Student: The target is an HU domain-containing protein from Bacteroidetes bacterium HGW-Bacteroidetes-17, or possibly one domain of it.

Its sequence is MSLLYKVSAIISHFDPVQKTRYIARPCNRTIIDTDQMSRIIAERSTLSRADIAATLYAFEELIPELLLQNYSLHLKPLGIFSLSFKSKTEDDAEKVNAGSISEIKLQFRPDTKLKKEINKAKLQKG

The starting 66-residue minibinder is SAERRRRDIARLRRPRREIVRGRRAFRRSAGDDEEGRRIAANAVELMTSAIEFIDEAIRRKEAEQQ

Predicted starting complex, target first:
């Protein structure tokens, strides 16, 4: 079980020599959707795939429903889902309104337990 | 309004019902091996957290009836 990386070349504009440098980047990730997740969980339990899928779809529905009602969601043991946004600056406090707001972003902050598990990742060149 | 509040609560109760059902199923199905037990325990913890959050949201909506 390994997190895969590839070597990529970059040139830093802040490097006065402008020598080519190299960085690791993620590569070759596989995407697992809700149906595939349900199958994996079912194979490791006595649960029906359909029951697992119904539960997972309920989570998919719940998350945006609550976020758009001005909640931040702390779903243990995963972490905190929240919305943030950017605001342009105005000359007067009275000019600040919804029109000043743009770029609503979904943010996720993992719980410490999850971060510790991720930090155990084995790395492998892919 | 009262109508919007009732609608918001109903939208929370629907996923709550499915998550409660799923949690019960995972509690019942904890396997005999370590991997199965770990999966079930993590799933139960996650579903419990979601249920607690839903219940807090419903309580807040009900308090707005005043």
């Amino acid at each position: 079980m390994s997190l895969l990386y590839k070597v990529s070349a970059i040139i830093s504009h802040f490097d006065p020599v402008q020598k080519t440098r190299y960085i690791a980047r993620p590569c070759n990730r596989t995407i697992i959707d809700t149906d595939q997740m349900s199958r994996i969980i079912a194979e490791r339990s006595t649960l029906s795939r359909a029951d697992i899928a119904a539960t997972l779809y309920a989570f998919e529905e719940l998350i945006p429903e609550l976020l758009l009602q001005n909640y931040s969601l702390h779903l243990k043991p995963l972490g905190i889902f929240s919305l943030s946004f950017k605001s342009k600056t105005e000359d007067d406090a009275e000019k600040v309104n919804a029109g000043s707001i743009s770029e609503i972003k979904l943010q996720f902050r993992p719980d410490t337990k999850l971060k510790k598990e991720i930090n155990k990742a084995k790395l492998q060149k892919g | 309004s009262a109508e919007r509040r009732r609608r918001d609560i109903a939208r929370l109760r629907r996923p709550r019902r499915e998550i409660v059902r799923g949690r019960r199923a995972f509690r019942r199905s904890a396997g005999d091996d370590e991997e199965g037990r770990r999966i079930a325990a993590n799933a139960v913890e996650l579903m419990t957290s979601a249920i607690e959050f839903i219940d807090e949201a419903i309580r807040r909506k009900e308090a707005e009836q005043q």

What is the site like?

Tutor: It spans helices, strands and loops. Hydrophobic target residues such as F59, L62, L73 and L75 lie alongside charged ones such as R44, E61 and E65. All structures and outcomes here are computational predictions, untested by experiment.

Student: In the first round, is the binder variant F26R/F53L/A57Y/R60Q worth pursuing?

Tutor: No, it is predicted to bind worse. Neither it nor the starting design has a reliable placement on the target, so contacts can't explain why. The start remains the running best.

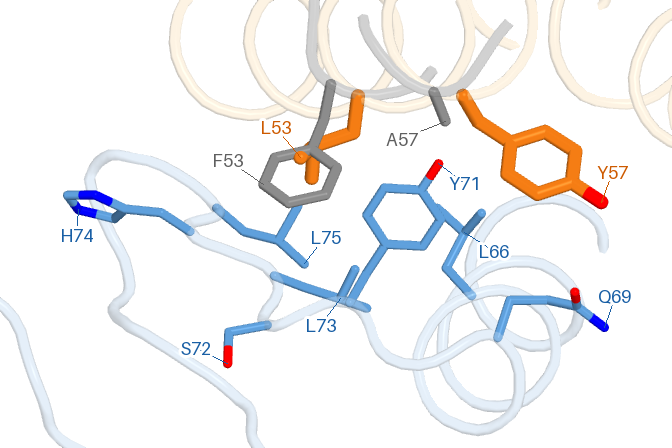
F53L/A57Y near target Y71, L73 and L75, with old side chains gray, new ones orange and target residues blue. Dashes in these pictures mark polar contacts in a single prediction; some don't hold up in repeat predictions, and the text doesn't count them.

Student: Tell me whether F53L alone affects binding.

Tutor: It seems to: predicted binding improves greatly, making this the running best. The binder now takes a definite position, with L53 in its second helix against target L73. Leucine may fit this strand better than a bulky ring.

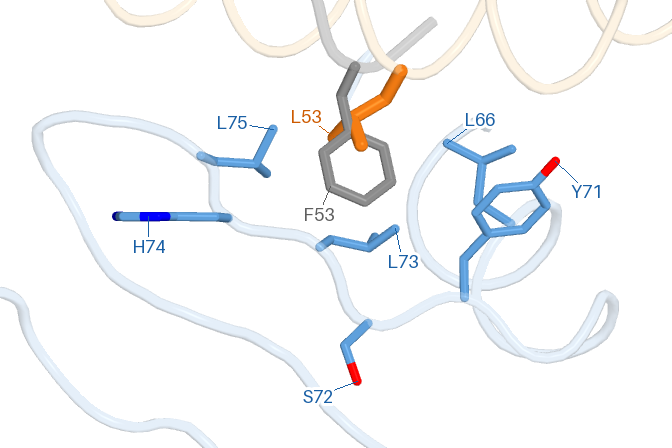
F53L beside target Y71, L73 and L75.

Student: Would I be glad or sorry to order P15N/E18D/G22L/A57L?

Tutor: Probably sorry; predicted binding gets much worse. Binder P15 and E18 lay against target A58, G22 grazed target T55, and A57 met target Y71. Now no clear arrangement emerges. The leucines might crowd the interface, but no substitution is isolated.

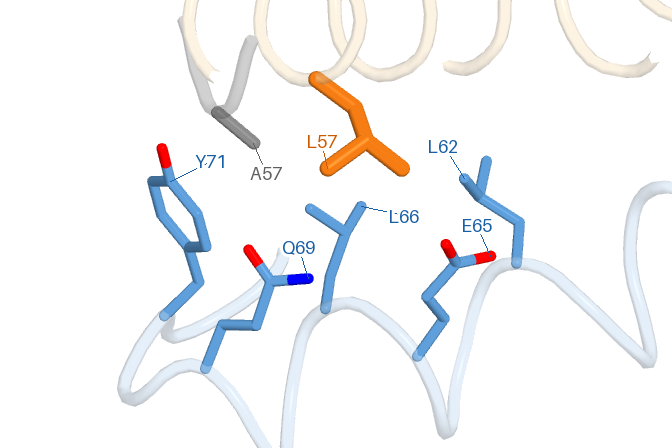
A57L near target L66, Q69 and Y71.

Student: Evaluate D32K: better binder, worse binder, or equivalent?

Tutor: A far better binder in the prediction, and the new running best. Binder loop residue D32 had no stable partner, whereas K32 rests against target R44 and S45, with a backbone-to-backbone hydrogen bond to R44. Binder D33 also gains a salt bridge to that arginine. Removing one of several neighboring negative charges may help the loop settle.

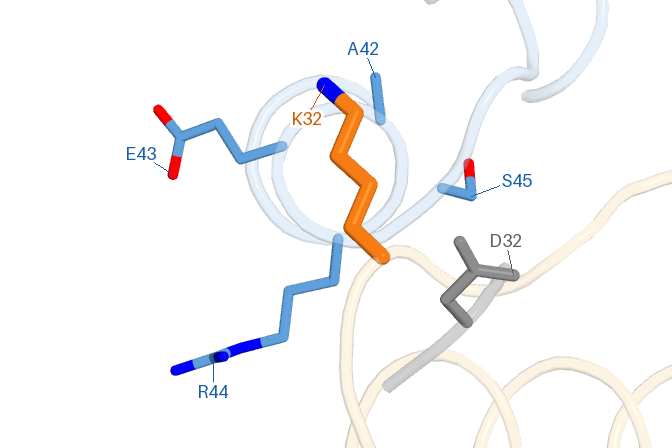
D32K by target R44 and S45, with the old binder overlaid on the new pose.

Student: Is I39E worth pursuing for binding?

Tutor: No, it is expected to bind worse. Binder I39 leaned on target R44. The glutamate forms a salt bridge there, but binder K32 and D33 lose their bonds to that arginine, suggesting that the new bridge competes with the loop.

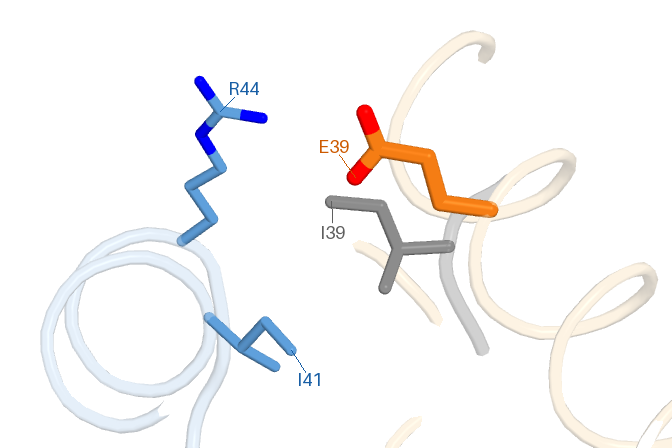
I39E with target I41 and R44.

Student: Tell me whether I19Y/S29N/A30L/L46M affects binding.

Tutor: It seems to: predicted binding weakens sharply, and placement becomes uncertain. Binder I19 and L46 both met target F59, and binder S29 hydrogen-bonded to target T46. Disturbing either region could be responsible.

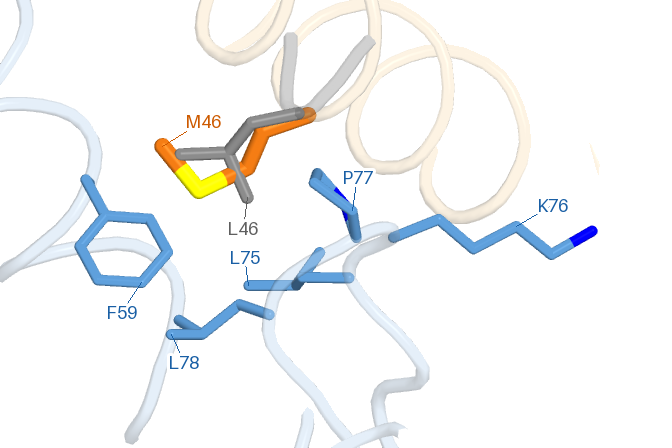
L46M among target F59, L75, K76 and L78.

Student: How would I feel about ordering A30V/D33N/N42D/E45N?

Tutor: You'd probably regret it; modelled binding gets much worse. Binder D42 gains a salt bridge to target K113, but N33 loses the one to target R44, and N45 only brushes target K76 and P77. The losses may together outweigh the gains.

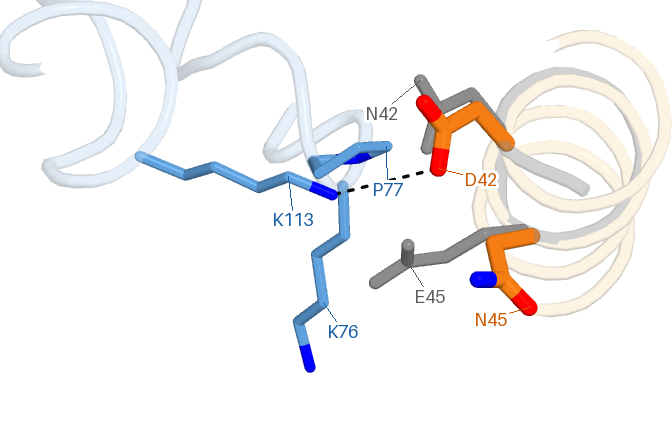
N42D/E45N near target K76, P77 and K113.

Student: Evaluate L46G: better, worse, or equivalent?

Tutor: Far worse, by prediction. Binder L46 nestled among target F59, L75 and L78, with a backbone hydrogen bond to target K76. Glycine leaves no dependable pose, probably because it removes a hydrophobic anchor and loosens the helix.

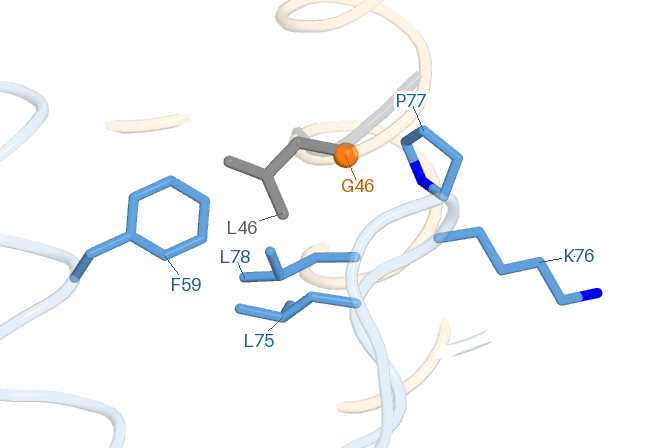
L46G among target F59, L75, K76 and L78.

Student: Is the A50G variant worth pursuing?

Tutor: Not for binding, which is predicted to be about unchanged, so alanine stays. Binder A50 sat against target F59, while glycine only skims F59, L62 and L75. That methyl group apparently contributes little.

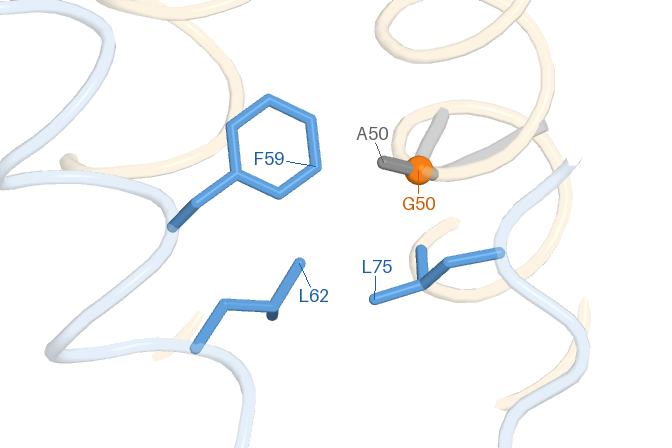
A50G facing target F59, L62 and L75.

Student: Tell me whether R11E/I19V/A30L/E45T affects binding in this round.

Tutor: It seems to: computed binding weakens greatly. Binder R11 touched target E65, where E11 now puts like charges together. Binder V19 also falls short of isoleucine's contact with target A58 and F59. Repulsion and looser packing are both plausible causes.

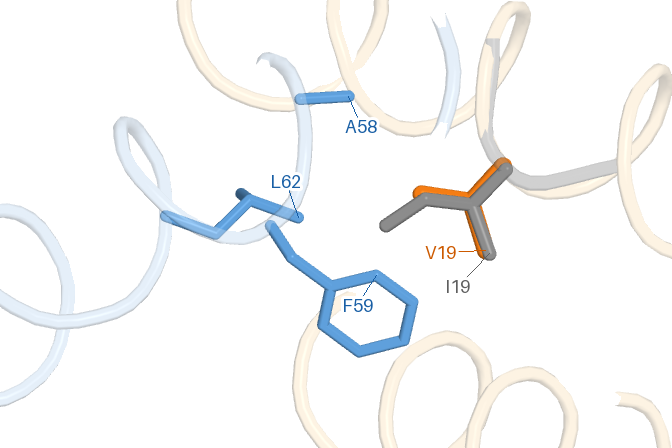
I19V near target A58, F59 and L62.

Student: Would I be glad or sorry to order L53F?

Tutor: Probably sorry; predicted binding gets much worse. The restored phenylalanine touches target Y71 and L73, whereas leucine touched L73 and L75. This agrees with the second round and suggests that shape matters more here than hydrophobic bulk.

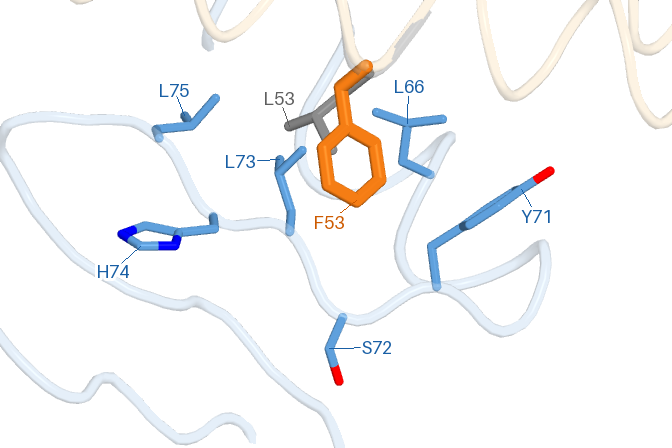
L53F beside target Y71, L73 and L75.

Student: Evaluate M47L: better, worse, or equivalent?

Tutor: About equivalent in predicted binding, so methionine stays. Binder M47 reached target T55 and F59, while leucine keeps only T55. That contact with F59 appears dispensable.

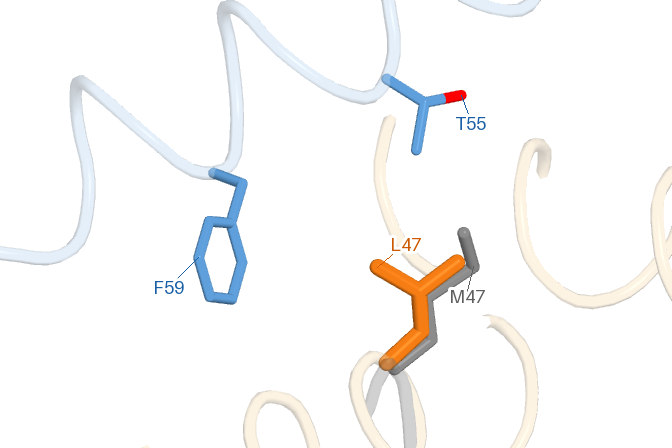
M47L with target T55 and F59.

Student: Is P15I/A30R/R38E/A40I worth pursuing?

Tutor: Yes, it is predicted to bind better and becomes the running best. Binder A30 hardly reached target T46, but R30 hydrogen-bonds to it through the backbone. Binder I15 retains proline's contacts with target E61 and L62, I40 grazes target S45, and binder E35 gains a salt bridge to target R44. Binder E38 sits near target E117, a possible repulsion. No single substitution can take the credit.

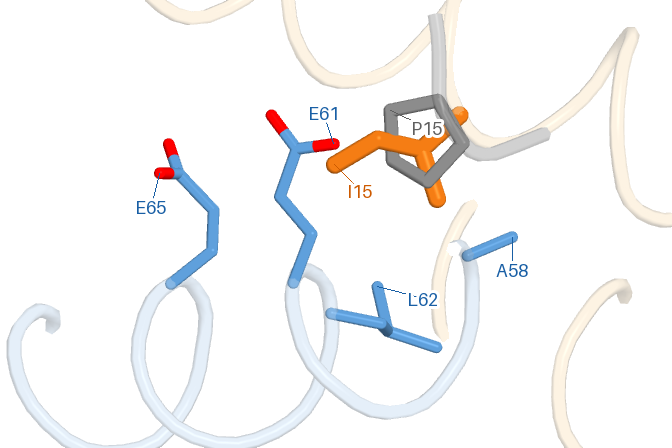
P15I near target A58, E61, L62 and E65.

Student: Tell me whether E35R affects binding.

Tutor: It doesn't appear to in the prediction, so glutamate stays. Binder R35 still lies against target R44 without the salt bridge, which suggests that this bridge adds little.

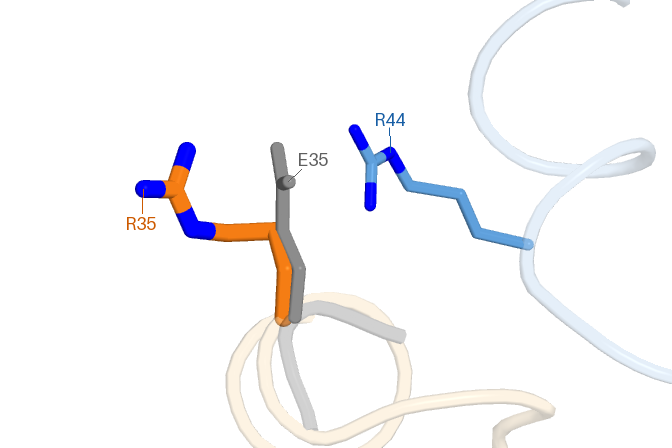
E35R beside target R44.

Student: How would I feel about ordering A25Y/S29L/E35S/E45Y?

Tutor: Probably disappointed; expected binding gets much worse. The tyrosines add contacts with target L47 and K76, but binder S35 lets go of target R44, and binder R30 and K32 lose their backbone bonds to target T46 and R44. Extra packing seems a poor trade for the loop's hold.

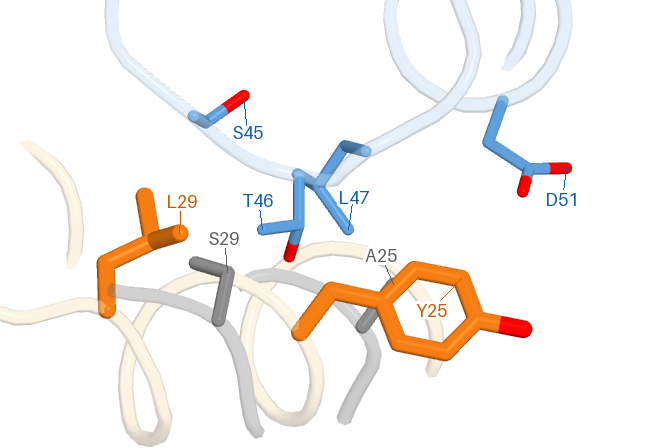
A25Y/S29L near target S45, T46, L47 and D51.

Student: Evaluate R30G/K32D/G36Q/L46Q: better, worse, or equivalent?

Tutor: Far worse as modelled, with no trustworthy placement. Binder R30 and K32 held target T46 and R44, while binder L46 sat against target F59 and L75, a greasy setting for glutamine. Earlier rounds cast suspicion on K32D and L46Q, though this one can't separate the effects.

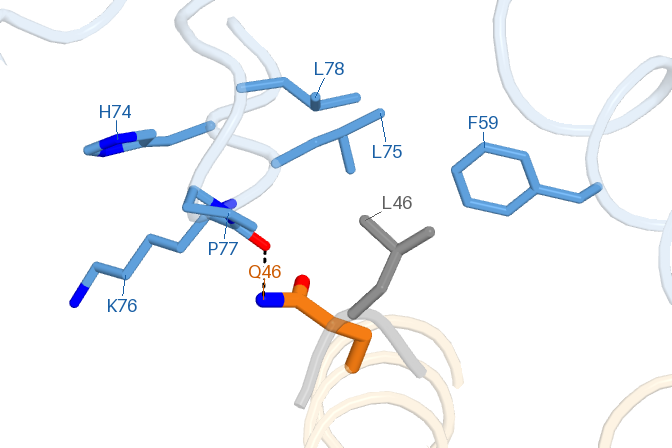
L46Q among target F59, L75, K76 and P77.

Student: Is R14K/A25G/N42W/L46F worth pursuing?

Tutor: Not for binding; the prediction is about unchanged, and the running best stands. Binder F46 keeps leucine's contacts and adds target L78, while W42 spreads from target P77 to E117 but loses the hydrogen bond to K113. Binder K14 gives up a salt bridge to target E61, and G25 leaves target D51. Gains and losses may cancel.

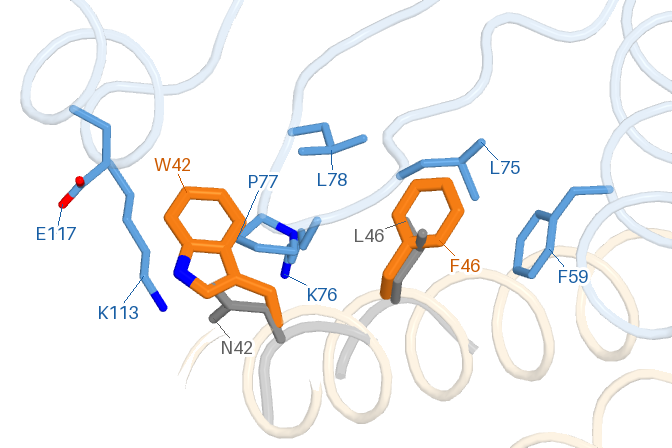
N42W/L46F near target F59, P77, L78 and K113.

Student: Tell me whether I15M affects binding.

Tutor: It doesn't appear to, as computed, so isoleucine stays. Methionine keeps target E61 and L62 and also reaches E65, with no evident benefit from its extra length.

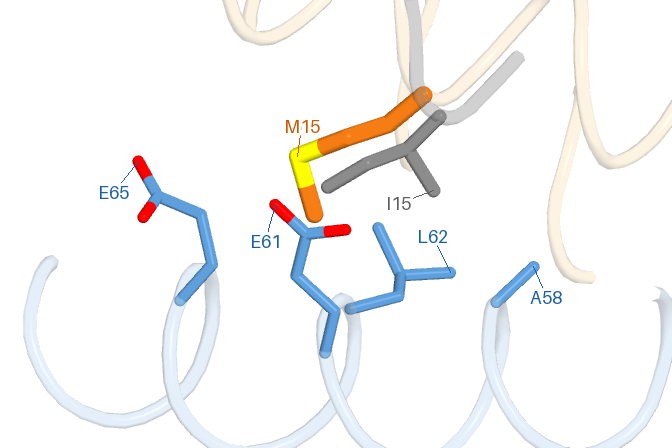
I15M near target E61, L62 and E65.

Student: Which design comes out best overall?

Tutor: The one carrying P15I/A30R/D32K/R38E/A40I/F53L. It is predicted to bind far better than the start, with a confidently modelled interface.

Its sequence is SAERRRRDIARLRRIRREIVRGRRAFRRSRGKDEEGREIIANAVELMTSAIELIDEAIRRKEAEQQ

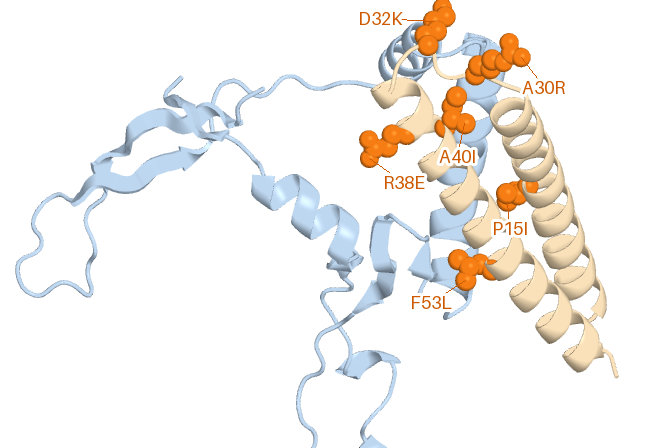
The final complex, with the target pale blue, the binder pale orange and side chains that differ from the start as orange spheres.

Student: So what does this target want from a binder?

Tutor: The predictions favor two anchors. One is hydrophobic, where the binder's second helix meets target F59, L73 and L75. Binder position 53 does much better with leucine than phenylalanine. Position 46 appears to need a substantial nonpolar side chain: leucine serves, and phenylalanine is tolerated in one combination, although the combination containing methionine fares badly.

The other is the binder loop along target R44, S45 and T46. There the predictions favor lysine over aspartate at binder position 32, with backbone hydrogen bonds from positions 30 and 32 and a salt bridge from D33. On the binder's first helix, keeping R11 near target E65 and I19 against target F59 looks sensible, though that evidence comes from grouped substitutions. Binder positions 15, 35, 47 and 50 each tolerate the single substitution tried.

The predictions argue against glycine at binder position 46, glutamate at 39, and any new contact that costs the loop its grip on target R44.